Student: The target is a Toll/interleukin-1 receptor domain-containing protein from Enterobacterales.

Target sequence: MYKAYSLRVDDDAFDGYLRHGETIKRANNLAAKSGLDAFFDGDGSLVATKIMEDWFPEIKANVFISHSHKDEELAIKLAGWLKNRLGISSFIDSCVWGYSPELLKKLDTRFCLKESGHYDYDKRNITNGHVNMILATSLTKMIDQCECIIFLNTPNSISCKGSIESYGTESPWIYAEIEATRLLRVNEPKRGVLVKASMEGRDFSMDESISVKYDLNLKHLHLLRDRHIRALHNCGRTGTDALDFLYSSI

Starting minibinder: SDEEERRRRRREFFRFLDEMLERYREIVRRYEEAVADGPSDEAEDRFFKDLDELFREFDREWDRFLRQ

Tutor: All structures and binding outcomes here are computed, not measured.

Student: In which direction do Phe14 to Leu and Arg29 to Tyr, in the binder's first helix, push predicted binding?

Tutor: Upward, so both carry forward. Leu14 keeps the phenylalanine's contact with target Leu184 but loses Asp144. Tyr29 rests against target Ala48, which the arginine only grazed. That added packing may help, though neither edit is tested alone.

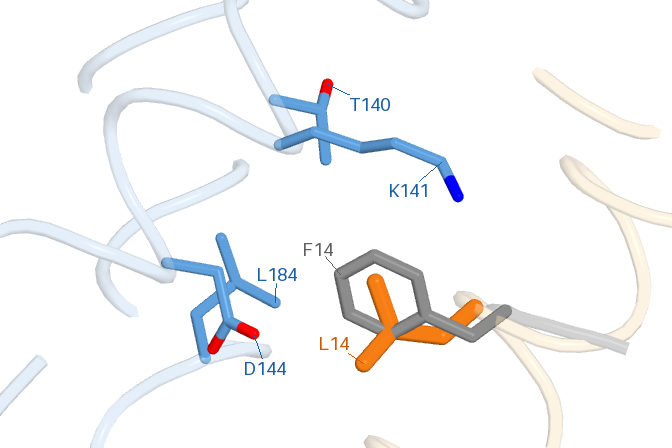
Phe14 to Leu near target Asp144 and Leu184, with the old side chain gray, the new orange and target residues blue. Each close-up shows one of several predicted models, with close polar atoms joined by dashes; some don't hold up in repeat predictions, and the text doesn't count them.

Student: Does the variant with Leu17 to Met and, in the second helix, Leu54 to Ser hold the target more tightly?

Tutor: Seemingly not; its predicted grip loosens. Met17 reaches target Thr137 as well as Thr140, but small, polar Ser54 gives up the leucine's hydrophobic contact with target Met133, a plausible cost.

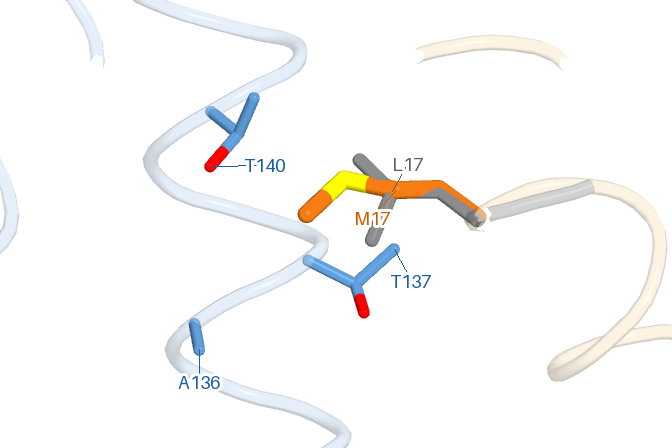
Leu17 to Met beside target Thr137 and Thr140.

Student: I need a binder at least as good as the running best. Does Tyr24 to Asn with Phe58 to Trp clear that bar?

Tutor: Yes, it is predicted to surpass it, and becomes the running best. Asn24 sheds the tyrosine's packing, keeps its hydrogen bond to target His130 and adds one to the backbone of target Met52. Trp58 still covers target Met133 and Ala136, and its ring NH can bond to Thr137, as phenylalanine cannot. Either edit could be responsible.

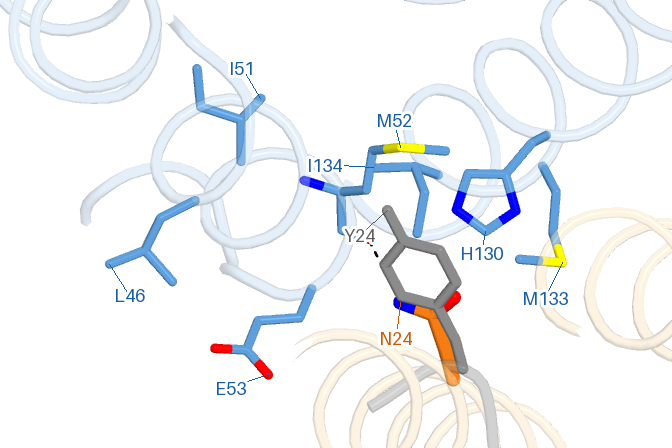
Tyr24 to Asn near target Met52 and His130.

Student: Do Leu14 to Asp and Trp62 to Phe do anything to binding?

Tutor: Yes, they greatly weaken it in the prediction. Asp14 leaves target Leu184 and brings negative charge near target Asp144, while the smaller Phe62 loses touch with target Ala136. Repulsion and lost packing may both contribute.

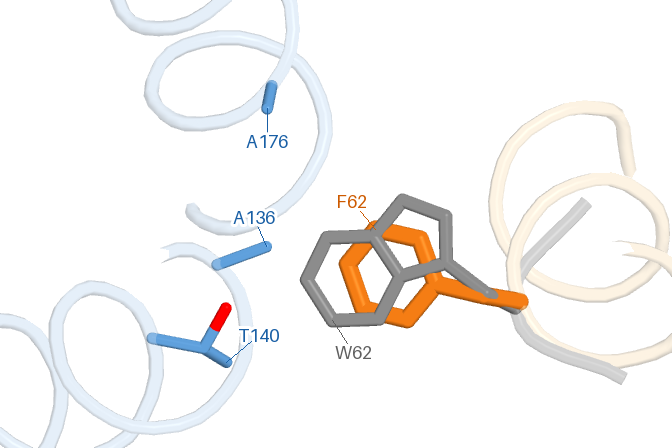
Trp62 to Phe near target Ala136.

Student: What happens if we go with Leu17 to Pro and Asp18 to Tyr?

Tutor: Predicted binding gets far weaker, and no reliable bound arrangement emerges. Leu17 lay against target Thr137 and Thr140, and Asp18 formed a salt bridge with target Lys141. Proline probably disrupts the first helix, and tyrosine lacks the charge for that bridge.

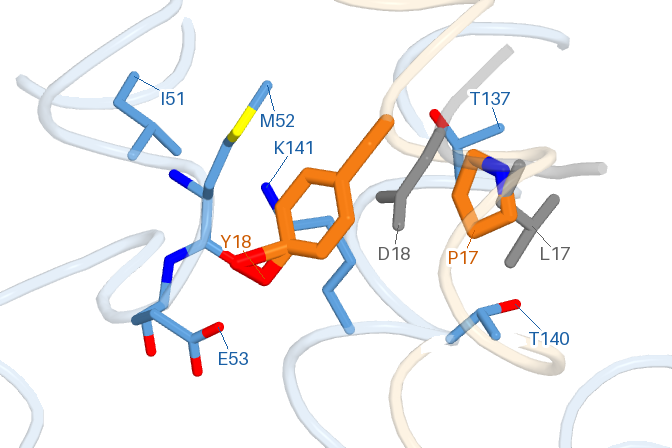
Leu17 to Pro and Asp18 to Tyr, with target Thr137, Thr140 and Lys141.

Student: Which way do Asn24 to Ser and Phe65 to Tyr move predicted binding?

Tutor: Nowhere much, so the running best stands. Ser24 keeps the hydrogen bond to target His130 but drops the one to Met52, while binder Arg25 gains one to the backbone of target Phe39, perhaps compensating. Either ring at 65 only brushes target Leu183.

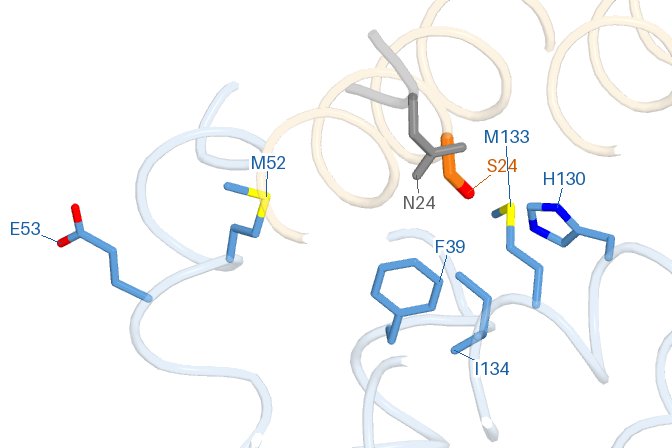
Asn24 to Ser near target Met52 and His130.

Student: Does the Glu22 to Arg variant hold on more tightly?

Tutor: Seemingly not; its modelled grip stays similar. Neither side chain makes lasting contact with the target, which probably explains why reversing the charge matters little.

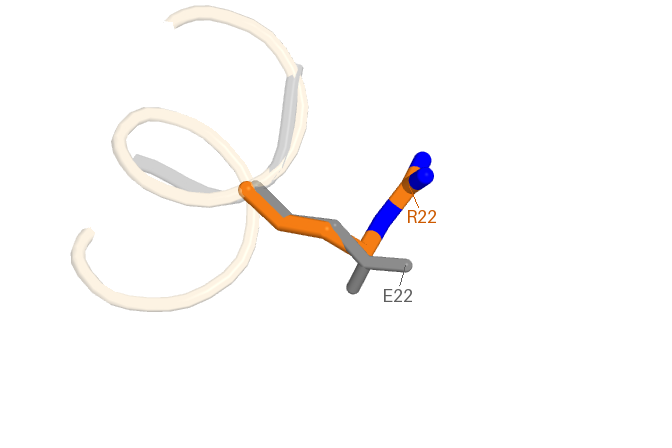
Glu22 to Arg, with no target residue close enough to draw.

Student: Is Tyr31 to Arg at least as good as the running best?

Tutor: Yes, it is expected to match it, but isn't kept. The tyrosine touched target Thr49; the arginine lies against target Phe111, near positively charged Arg110. New packing and repulsion may cancel.

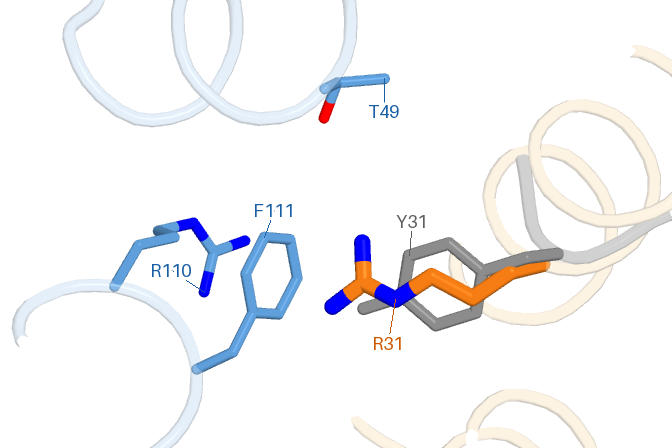
Tyr31 to Arg with target Thr49, Arg110 and Phe111.

Student: Does Glu44 to Leu, in the second helix, do anything at all?

Tutor: Not really; it is computed to be neutral and isn't kept. A salt bridge with target Lys123 gives way to hydrophobic contact with target Phe111, apparently an even trade.

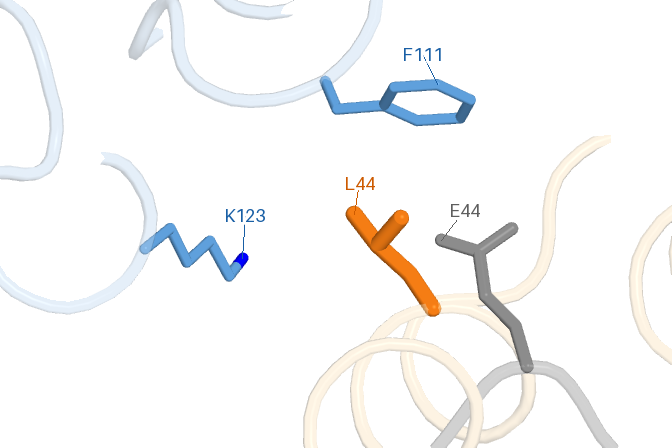
Glu44 to Leu near target Phe111 and Lys123.

Student: What happens with Arg25 to Leu, in the first helix?

Tutor: Predicted binding improves, and this becomes the running best. The arginine merely skimmed target Glu53, whereas leucine settles against target Phe39 and Ala48, nonpolar partners that likely suit it. Binder Asn24 also gains a hydrogen bond to the backbone of Phe39.

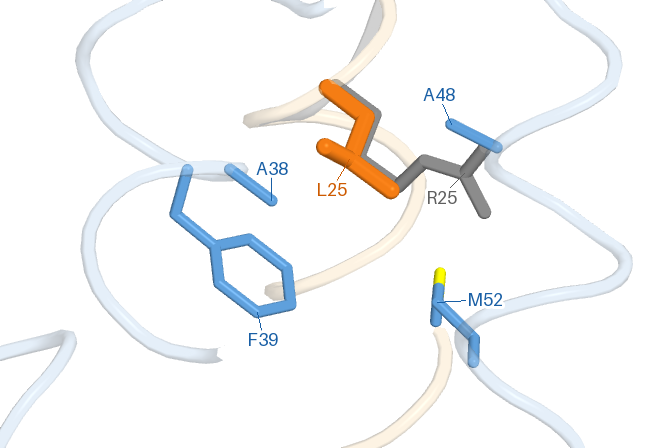
Arg25 to Leu near target Phe39 and Ala48, with the old binder laid onto the new pose.

Student: In which direction does Arg10 to Asn push binding?

Tutor: Downward, by the prediction. Asn10 still touches target Leu184, but being short and uncharged, it cannot keep the salt bridge with target Asp144. That is the likely cost.

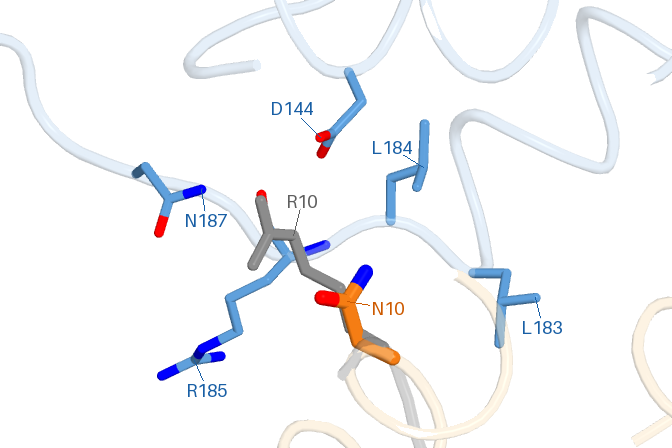
Arg10 to Asn near target Asp144 and Leu184.

Student: Do Asn24 to Gln and Tyr31 to Trp tighten the hold?

Tutor: Seemingly not; the predicted grip loosens sharply. Gln24 touches target His130 and Met133 but loses the hydrogen bonds to His130 and the Phe39 backbone. Trp31 meets target Phe111, as the tyrosine does in the running best. Binder Trp58 also loses its bond to target Thr137. Glutamine may be too long for asparagine's bonding geometry, though the tryptophan could share the blame.

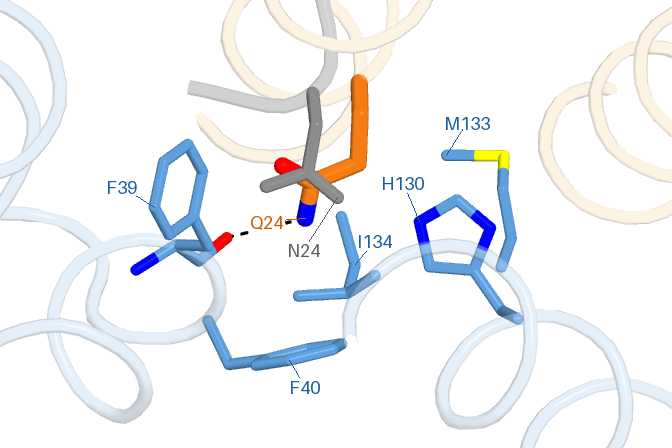
Asn24 to Gln near target Phe39, His130 and Met133.

Student: Does Asp18 to Glu with Leu21 to Trp measure up to the running best?

Tutor: No, it is predicted to fall far short. Glu18 loses the salt bridge with target Lys141 despite keeping the charge. Leu21 nestled among target Phe39, Met52, Thr137 and Lys141; the bulkier tryptophan keeps Phe39 but shifts to target Trp55 and Ile134. Binder Asn24 loses its backbone bond too, suggesting a disturbed fit.

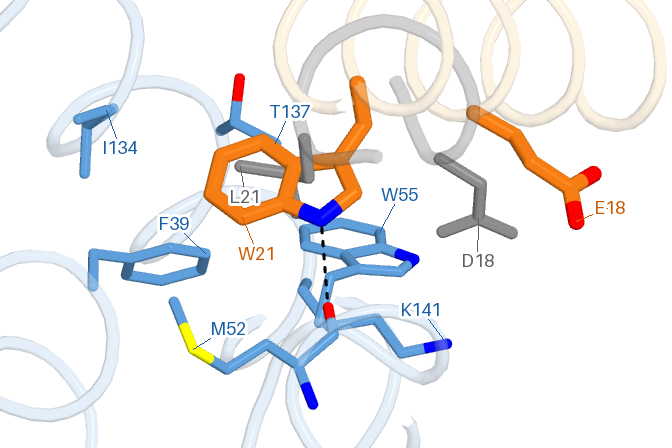
Leu21 to Trp and Asp18 to Glu, with target Phe39, Trp55, Ile134 and Lys141.

Student: Do Phe48 to Leu and Phe55 to Asn, both in the second helix, affect binding?

Tutor: Yes, they weaken modelled binding greatly. Leu48 retains target Lys123 and Ile126 but no longer reaches Phe111 or Thr127. Asn55 stays against target Gly129 and adds a hydrogen bond to the Ile126 backbone, which apparently cannot offset removing both aromatic rings.

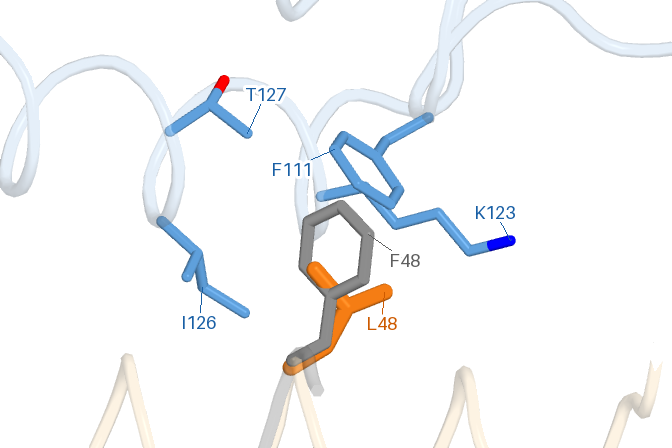
Phe48 to Leu with target Phe111, Lys123, Ile126 and Thr127.

Student: What happens if we choose Leu66 to Glu, near the binder's end?

Tutor: Predicted binding gets much weaker. Glu66 keeps the leucine's contact with target Glu179 and even adds hydrogen bonds to target Tyr175 and, through its own backbone, Arg182. Those gains don't explain the drop. An acid beside Glu179 may be unfavorable, and distant binder Asn24 again loses its backbone bond.

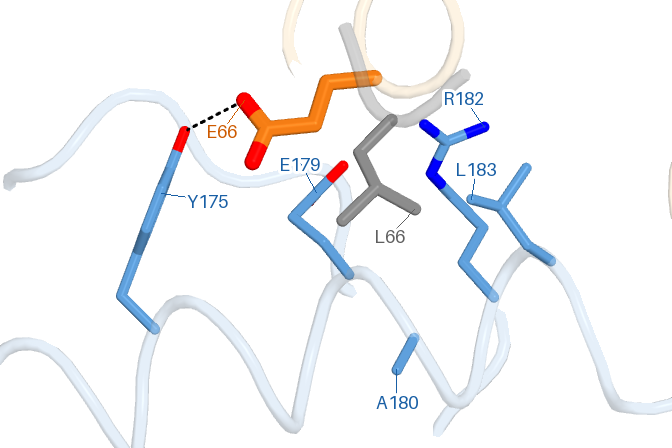
Leu66 to Glu near target Tyr175, Glu179 and Arg182.

Student: Where do Tyr29 to Val and Phe55 to Gln push predicted binding?

Tutor: Downward. Tyr29 now lies against target Gly44, which the shorter valine hardly reaches. Gln55 still touches target Gly129. Glycines leave flat surfaces that broad rings may cover better, but neither edit is isolated.

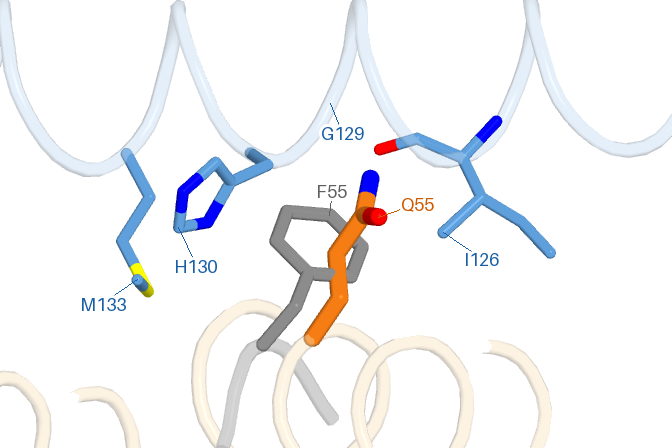
Phe55 to Gln beside target Gly129.

Student: Does the Leu21 to Ala variant hold on more tightly?

Tutor: Seemingly not; its computed grip is far looser. Alanine reaches none of the leucine's partners, target Phe39, Met52, Thr137 and Lys141, and binder Asn24 loses its backbone bond and some packing. Taken with the tryptophan variant, this suggests a site sized for leucine.

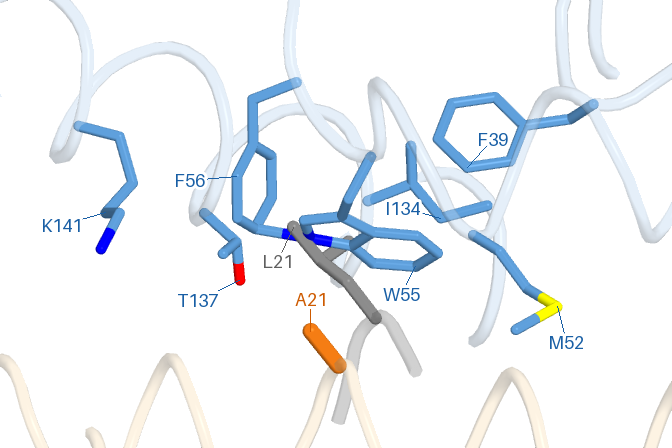
Leu21 to Ala near target Phe39, Met52, Thr137 and Lys141.

Student: Does Tyr31 to Arg clear the bar on the current running best?

Tutor: No, here it is predicted to fall short. Arginine again touches target Phe111 near Arg110, but the tyrosine now already contacts Phe111. Arginine may therefore bring repulsion without new packing, which would explain why it was neutral earlier.

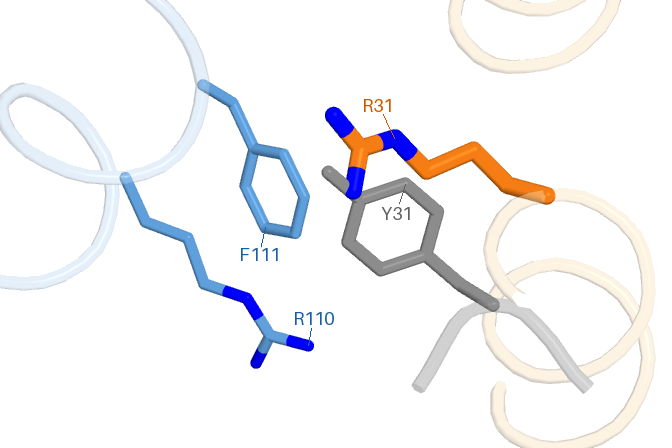
Tyr31 to Arg beside target Arg110 and Phe111.

Student: Which design comes out best overall?

Tutor: The one with Phe14 to Leu, Tyr24 to Asn, Arg25 to Leu, Arg29 to Tyr and Phe58 to Trp. It is predicted to bind far better than the start, with a confidently modelled interface.

Final sequence: SDEEERRRRRREFLRFLDEMLERNLEIVYRYEEAVADGPSDEAEDRFFKDLDELFREWDREWDRFLRQ

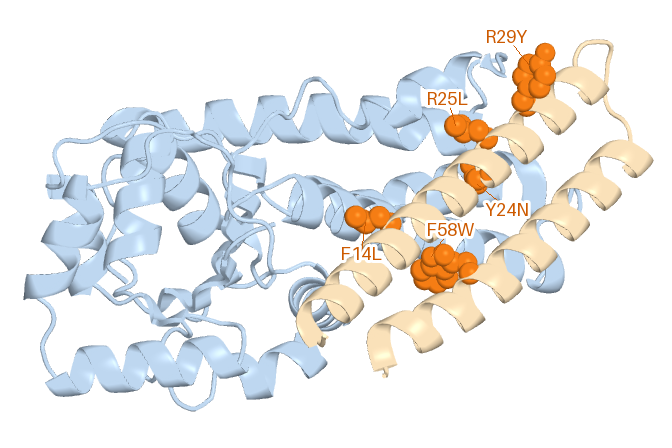
The final complex, target pale blue and binder pale orange, with side chains that differ from the start as orange spheres.

Student: What does this target want from a binder?

Tutor: The predictions favor medium-sized hydrophobic side chains on the first helix, most clearly Leu21 and Leu25 against target Phe39, and Arg10 pairing with target Asp144. Leu66 on the second helix also beats glutamate. Paired edits point less firmly to Leu14, Asp18 facing target Lys141, a short hydrogen-bonding residue at 24 facing target His130, and Tyr29. They also suggest keeping the second helix's hydrophobic face: Phe48, Leu54, Phe55, Trp58 and Trp62, along the target stretch from Lys123 to Thr137.

Binder positions 22 and 44 tolerate the edits tried. The predictions argue against shrinking Leu21 and, more tentatively, against enlarging it, putting proline in the first helix, or placing like charges beside target Arg110, Asp144 or Glu179.